Nanobody swaps against a clostridial transcriptional regulator

The target is the anaerobic benzoate catabolism transcriptional regulator from Clostridia, possibly just one domain of it.

Target sequence: MEYFEILGIIVCEMRKEKKMSRKTLAMETGYSSTQIGRLERGKIKNPAYKMIAEIENVLDINMRSEIENFANKSDDKIAGIYKN

Starting nanobody, numbered sequentially rather than by an antibody scheme: DVQLVESGGGLVQAGGSLRLSCAASGFTFKDYNMYWGRQAPGKGREWVSGILVDDGYTAYASSVKGRFTISRDNAKNTLYLQMNNLKPEDTALYYCVKIEIRRRGGGGPPRLYFYWGQGTQVTVSS

Predicted structure:
């Protein structure tokens, strides 16, 4: 699994935990719902740093830490799979 | 308690097909994205497929795209993986996966946790 696919999963899962629609996240970050949808589906292979930073701020997450968590098999209940 | 019980694995010849099922309980199944993962002998776990609830979007690892189809039946709380044109490299223990967001110790930032089922063995002979 590519890092941008992992990133998309993290964004989708964290947004849903906050009970936030794609449209709401788009408005809060200053991006379009279409761009948020593409990001979550792993269709943006090299997302701009500013885009990631805005999403981190709105969702209150550390993206790098969560990507490492997903790839690192040391979680006590759940192992992430890093393919690439 | 979250329970994920996979079934439908078995021994099949290369080129064959299998359909995996995952019976889910302990959460509101229809509200959650669901995933399939696998672990080949002597290798790490890898992501296989996912299905998103918002728009029904389905995603696949490049190694299985065009051969595997993820689907769900929310009325039966069941996730499926139709596997066609199976290859020896598809041999693995297959897991149904649910992601949950939790905070450690009530103080830290939220983190992703993965609930894995016990798995169902798929063995593809040449």
């Amino acid at each position: 699994m590519e890092y941008f696919e992992i990133l998309g999963i993290i964004v989708c899962e964290m947004r849903k935990e906050k009970k936030m629609s794609r449209k709401t996240l788009a408005m809060e970050t200053g991006y379009s719902s279409t761009q948020i949808g593409r990001l979550e589906r792993g269709k943006i292979k090299n997302p701009a740093y500013k885009m990631i930073a805005e999403i981190e701020n709105v969702l209150d997450i550390n993206m790098r830490s969560e990507i490492e968590n997903f790839a690192n098999k040391s979680d006590d209940k759940i192992a992430g799979i890093y393919k690439n | 308690d979250v329970q994920l019980v996979e079934s439908g694995g078995g021994l099949v010849q290369a080129g064959g097909s299998l359909r995996l099922s995952c019976a889910a309980s302990g959460f509101t199944f229809k509200d959650y994205n669901m995933y399939w993962g696998r672990q080949a002998p002597g290798k790490g776990r890898e992501w296989v497929s996912g299905i998103l609830v918002d728009d029904g979007y389905t995603a696949y690892a490049s190694s299985v795209k065009g051969r595997f189809t993820i689907s769900r039946d929310n009325a039966k709380n069941t996730l499926y993986l139709q596997m066609n044109n199976l290859k020896p490299e598809d041999t693995a223990l297959y897991y149904c996966v649910k992601i949950e967001i939790r905070r450690r110790g009530g103080g830290g930032p939220p983190r992703l946790y993965f609930y894995w089922g016990q798995g169902t063995q798929v063995t593809v002979s040449s």

Every structure here is a computer model, and every outcome is a prediction drawn from such models, not a measurement.

1. Q: V53, in the nanobody's CDR2, rests against target K16. What does V53P do? A: The mutant ranks far lower, and no reliable binding arrangement emerges. Proline restricts the backbone and removes its amide hydrogen, so it may distort the loop. The starting design remains the parent sequence.

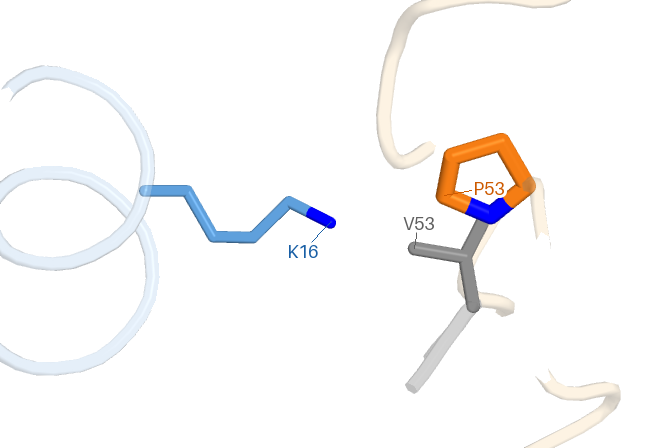
V53P near target K16, with the old side chain gray, the new one orange and target residues blue, as in all close-ups. Here and below, any dashes link polar atoms that lie close in one sampled model; only those that persist from model to model count as bonds in the text.

2. Q: In CDR3, L112 touches target I10, M14 and E66, and its backbone hydrogen-bonds to E66. How does L112M fare? A: It ranks higher and becomes the parent sequence. Methionine trades target M14 for F70 and adds a backbone hydrogen bond to N69, while nanobody R111 gains one to target S65. A flexible, unbranched side chain may fit this largely hydrophobic patch more easily in this setting.

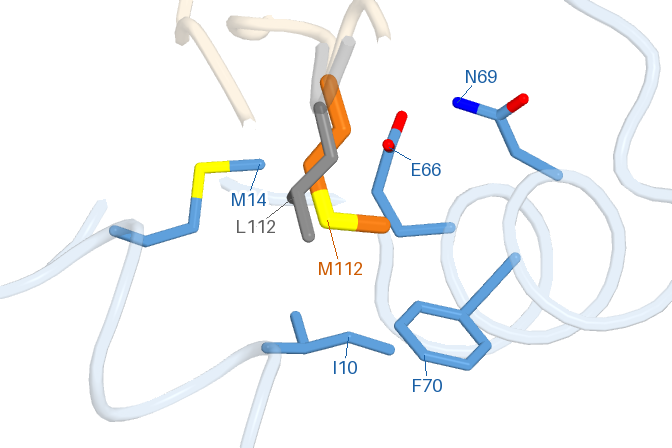
L112M with target I10, M14, E66, N69 and F70.

3. Q: M112 now lies against target I10, E66 and F70. What happens with M112E? A: The ranking falls, so methionine stays. Glutamate forms a salt bridge with target K73 and touches M14, but it leaves I10 and F70 and sits near the negative E66. Nanobody R111 also loses its salt bridge to that residue. The new charge pair probably cannot repay these losses.

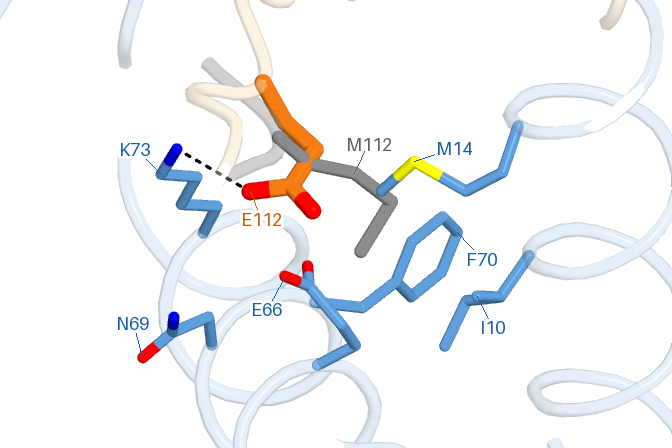
M112E with target I10, M14, E66, F70 and K73.

4. Q: F114, also in CDR3, leans on target F70. Where does F114P rank? A: Lower than the parent sequence, and it is dropped. Proline makes no lasting contact with the target, and nanobody P110 loses touch with target I61. The missing contact between two aromatic rings is a likely cause, perhaps along with a stiffer backbone.

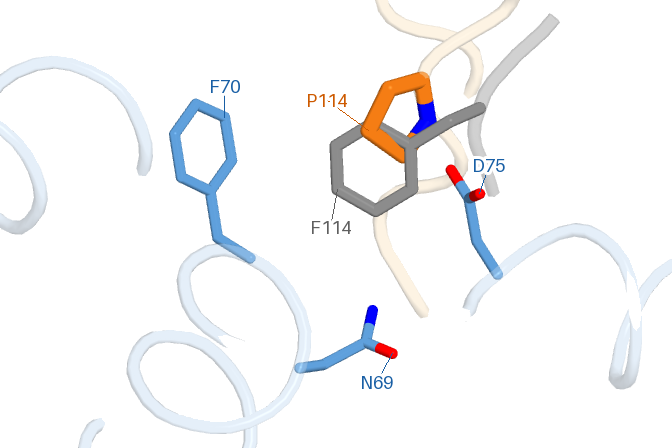
F114P with target N69, F70 and D75.

5. Q: Y113 in CDR3 only grazes target K77. What comes of Y113I? A: This mutant ranks higher and takes over as the parent sequence. Isoleucine has no consistent target partner, but the nanobody settles differently. Its R103 now touches target E17 and hydrogen-bonds to the backbone of L59 and D60, while its R111 and M112 lose polar links to target S65 and E66. The benefit seems indirect, perhaps arising from loop shape.

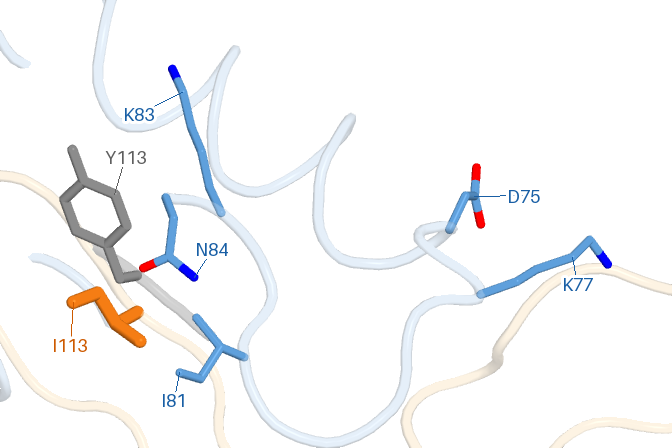
Y113I with target D75, K77 and I81.

6. Q: In the current parent sequence, F114 touches both F70 and K73 of the target. How does F114P do here? A: It ranks far lower and is set aside. Proline again finds no stable partner, and the nanobody moves, with its I99 reaching target F70 and its I113 reaching K73. These substitute contacts apparently cannot replace the phenyl ring.

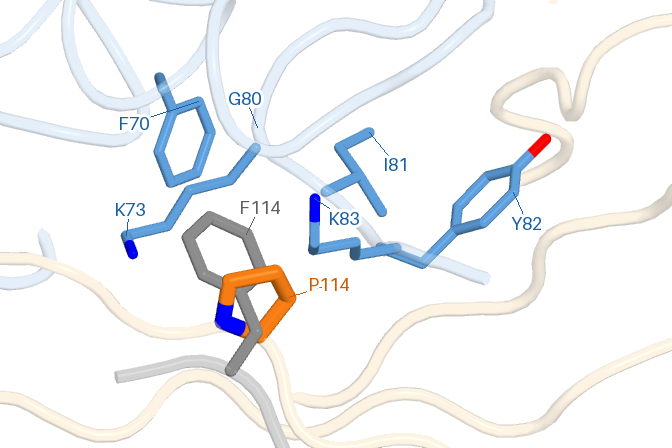
F114P with target F70, K73 and I81.

7. Q: Y57 in CDR2 lies against target R41 and K43 and hydrogen-bonds to K43. What is the effect of Y57N? A: The mutant ranks far lower, so tyrosine stays. Asparagine touches R41 but loses both interactions with K43. Although it can form hydrogen bonds, it probably lacks the reach and broad face that let tyrosine meet two long, basic side chains.

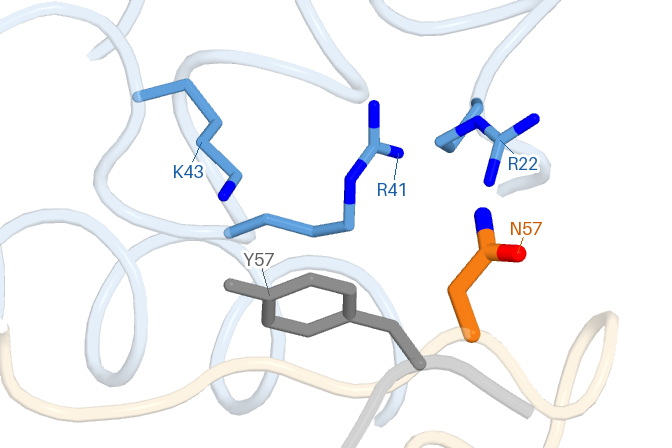
Y57N with target R22, R41 and K43.

8. Q: I101 in CDR3 contacts E13, M14 and E17 on a target helix. What does I101A change? A: The ranking is about level, and the parent sequence stands. Alanine still touches M14 and E17 but not E13. Nanobody M112 picks up target E13 while I99 replaces it at F70, a rearrangement that may cover for the smaller side chain.

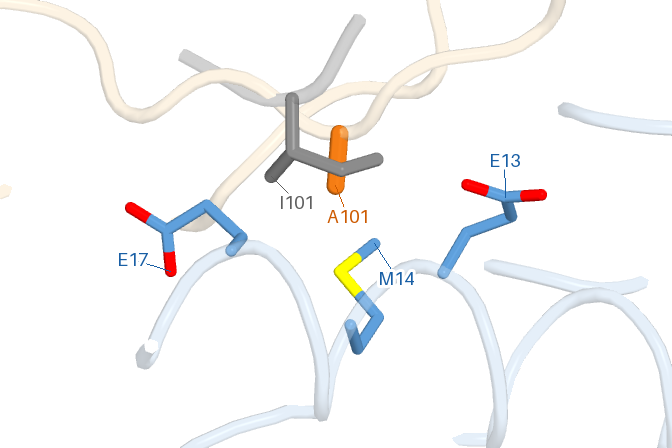
I101A with target E13, M14 and E17.

9. Q: D55 in CDR2 forms salt bridges with target R22 and R41. How does D55F compare? A: It ranks lower and is not kept. Phenylalanine rests against R22, but both bridges vanish and the nanobody repositions, separating its Y57 from target K43. Nanobody D54 does gain a bridge to target R22, yet the arginine pair seems better served by an acid at 55.

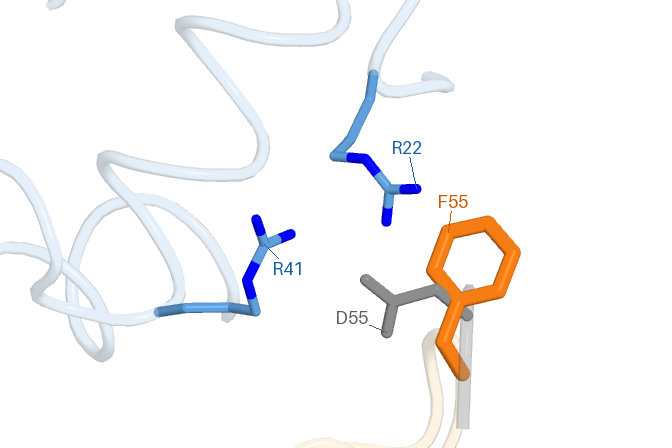
D55F with target R22 and R41.

10. Q: Y57 spans target R41 and K43, with a hydrogen bond to the lysine. What follows from Y57L? A: A far lower ranking, which leaves the parent sequence unchanged. Leucine keeps only R41, and as the nanobody shifts, its D55 loses the salt bridge to that arginine. Like asparagine, leucine misses K43, suggesting that hydrophobicity alone is not enough here.

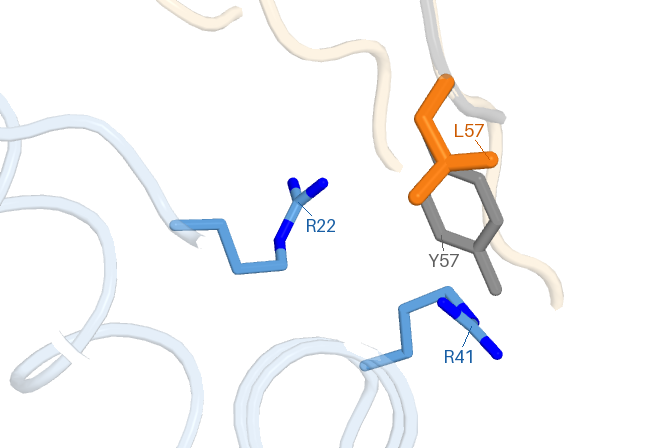
Y57L with target R22 and R41, the old binder superimposed on the new pose.

11. Q: R103 in CDR3 forms a salt bridge with target E17, hydrogen-bonds to the backbone of L59 and D60, and touches the similarly charged K18. How does R103I fare? A: It ranks far lower, and arginine is retained. Isoleucine merely brushes target M14, E17 and K18, and the binding position changes. Losing a long, charged hydrogen-bond donor probably outweighs any relief from repulsion by K18.

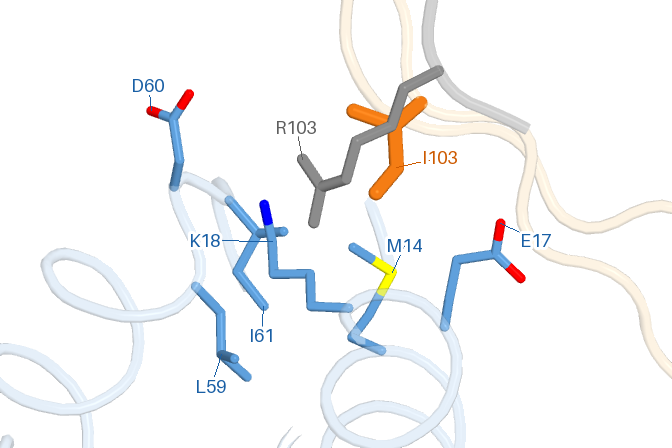
R103I with target E17, K18, L59 and D60.

12. Q: Y57 contacts target R41 and hydrogen-bonds to K43. What happens when Y57F removes its hydroxyl? A: The mutant ranks lower and is dropped, though it falls less than Y57N or Y57L. The ring still touches both target residues, but the hydrogen bond is gone and the nanobody sits differently. Together, the three swaps suggest that ring and hydroxyl each contribute.

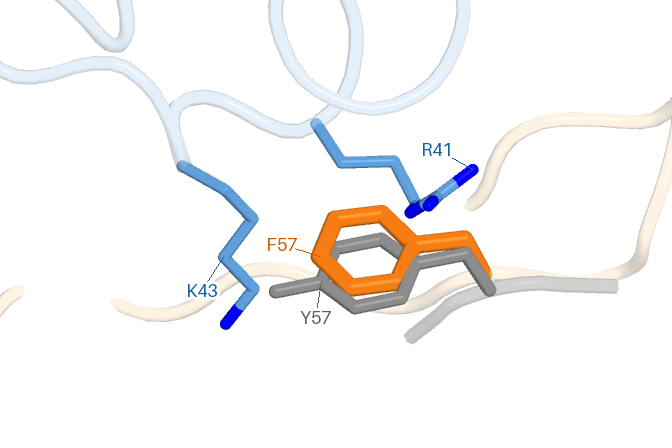
Y57F with target R41 and K43.

13. Q: I113 in CDR3 has no persistent contact with the target. Where does I113L land? A: About even with the parent sequence, which keeps isoleucine. Leucine has no regular partner either, although nanobody W116 now touches target D76. The two similarly sized aliphatic side chains appear interchangeable here.

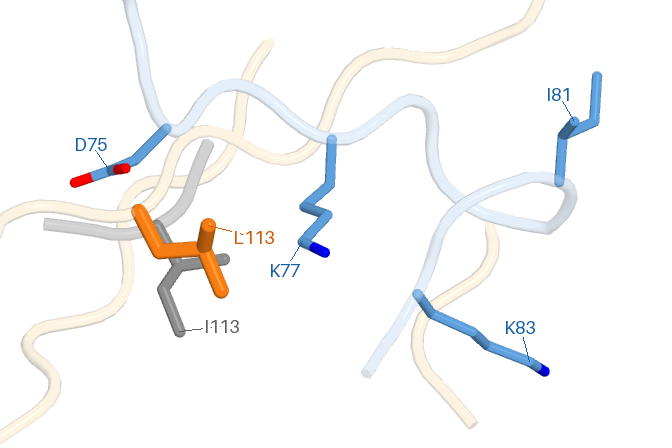
I113L with target D75, K77 and I81.

14. Q: Y115 in CDR3 touched target I78 at the start but now has no steady partner. What does Y115R do? A: It ranks higher, making this mutant the parent sequence. Arginine makes no lasting target contact either. Elsewhere, nanobody R111 approaches the positive target K73, and R103 loses its hydrogen bond to the backbone of target D60. These contacts do not explain the gain.

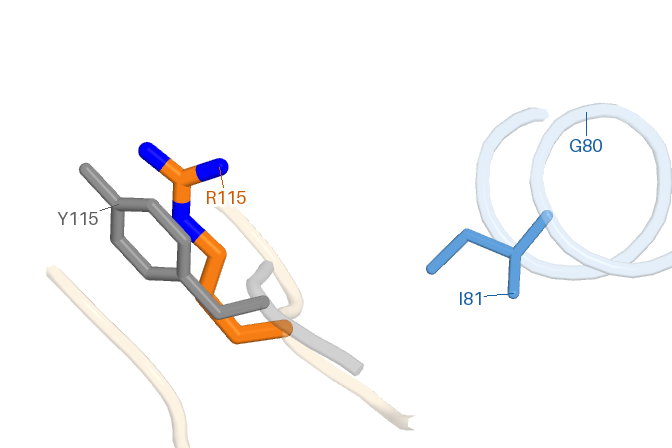
Y115R with target G80 and I81.

15. Q: F114 now sits against target F70, K73 and S74. What is the result of F114D? A: The ranking is far lower, so phenylalanine remains. Aspartate holds none of these contacts and forms no salt bridge with K73. Since it cannot stiffen the backbone as proline does, the loss of the large nonpolar ring is the likeliest common cause.

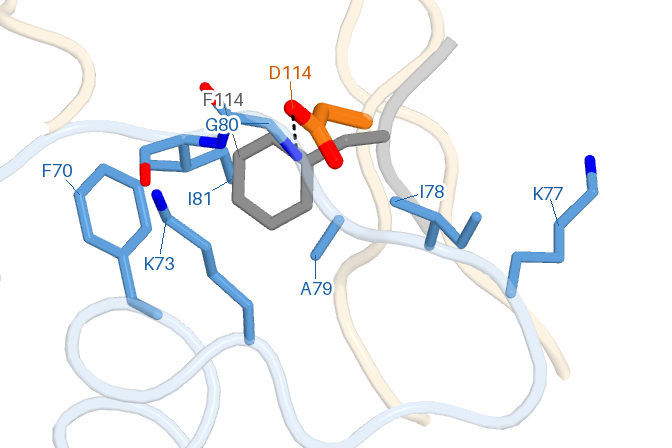
F114D with target F70, K73 and K77.

16. Q: I101 still touches target E13, M14 and E17. How does I101A fare alongside R115? A: This time it ranks lower, and isoleucine stays. Alanine again loses E13, and nanobody V53 again parts from target K16. The compensating contacts seen in mutant 8 are not gained, which may explain why the same swap costs more in this parent sequence.

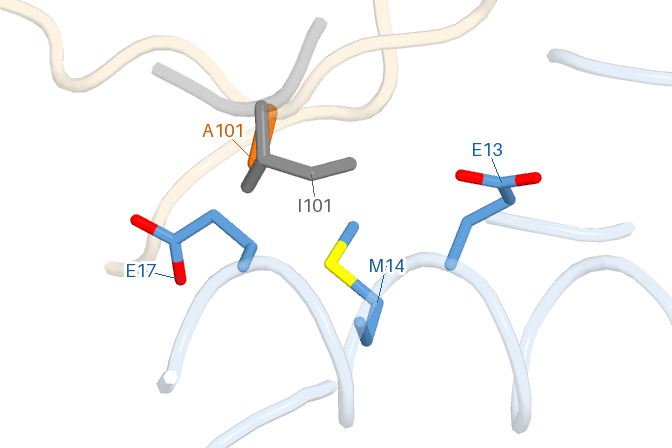
I101A with target E13, M14 and E17.

17. Q: R103 currently forms a salt bridge with target E17 and lies near K18. What about R103F? A: The mutant ranks lower and is not carried forward. Phenylalanine lies against E17 but cannot pair with its charge. As with isoleucine, the missing salt bridge is a plausible reason.

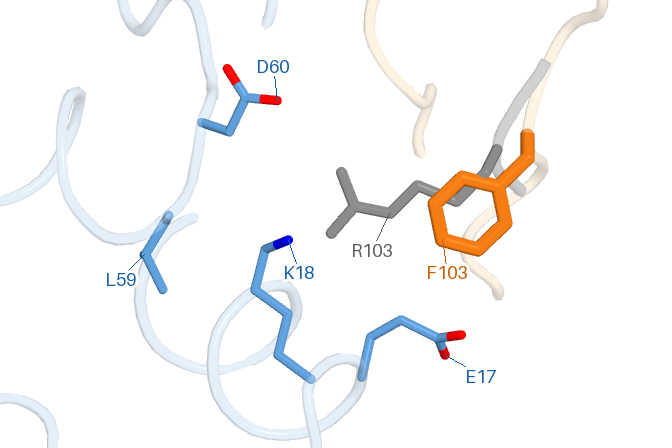
R103F with target E17, K18, L59 and D60.

18. Q: M112 now contacts target I10 and F70. What happens when M112L restores the original residue? A: The ranking hardly moves, and methionine is kept. Leucine touches target M14 instead and hydrogen-bonds through its backbone to K73. Methionine's earlier advantage seems to depend on the surrounding loop, which has since changed at 113 and 115.

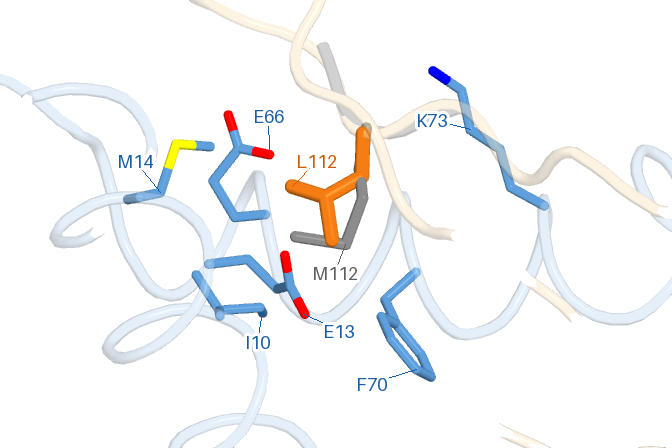
M112L with target I10, M14, F70 and K73.

19. Q: D54 in CDR2 forms salt bridges with target R15 and K16 but lies near the negative E40. How does D54I rank? A: Roughly the same, so the parent sequence holds. Isoleucine touches target R22 as the nanobody reorients. Nanobody Y57 loses target K43, while nanobody D31 and R45 gain backbone hydrogen bonds to target K16 and K73, respectively. These bonds and reduced repulsion may offset the lost bridges.

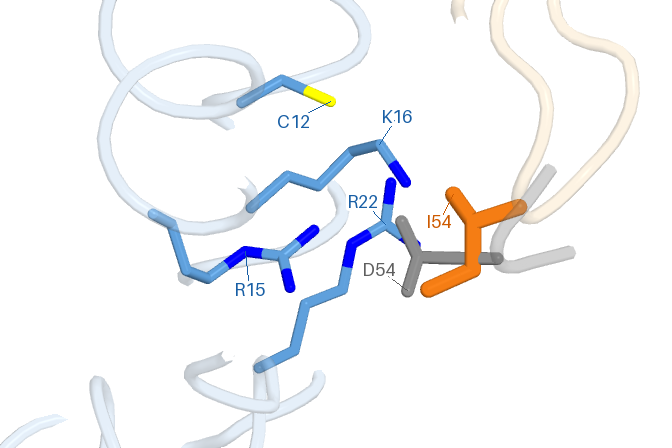
D54I with target R15, K16 and R22.

The best design is mutant 14, which carries L112M, Y113I and Y115R. It ranks far higher than the starting nanobody, and its predicted interface is of moderate confidence.

Final sequence: DVQLVESGGGLVQAGGSLRLSCAASGFTFKDYNMYWGRQAPGKGREWVSGILVDDGYTAYASSVKGRFTISRDNAKNTLYLQMNNLKPEDTALYYCVKIEIRRRGGGGPPRMIFRWGQGTQVTVSS

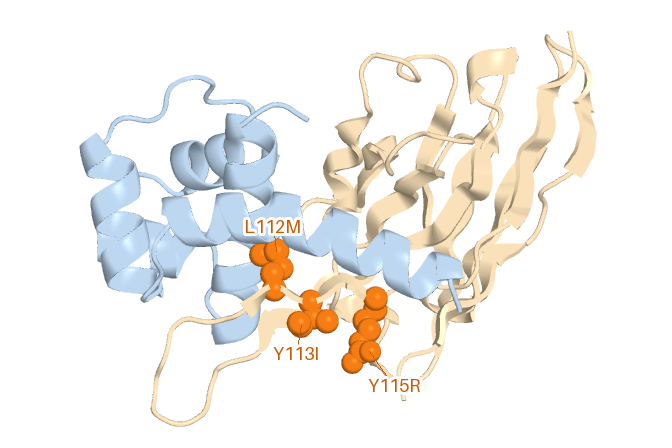
The whole final complex, with the target pale blue, the binder pale orange and side chains that differ from the start shown as orange spheres.

What does this target want from a binder? At its basic patch of R22, R41 and K43, the predictions favor an acid at nanobody position 55 and tyrosine, with both ring and hydroxyl, at 57. The charge at 54 appears more negotiable. Along the helix bearing target E13, M14 and E17, they favor arginine at nanobody 103 and, depending on context, isoleucine over alanine at 101. Nanobody N33 and Y35 also hydrogen-bond to target E13, though neither was varied.

Around target I10 and F70, the models prefer hydrophobic side chains: methionine or leucine at nanobody 112 and phenylalanine at 114. Positions 113 and 115 influence the ranking without lasting contacts, favoring isoleucine or leucine at the first and arginine at the second over the original tyrosines. The predictions argue against proline at 53 or 114, acids at 112 or 114, nonpolar replacements at 55 or 103, and trimming the tyrosine at 57.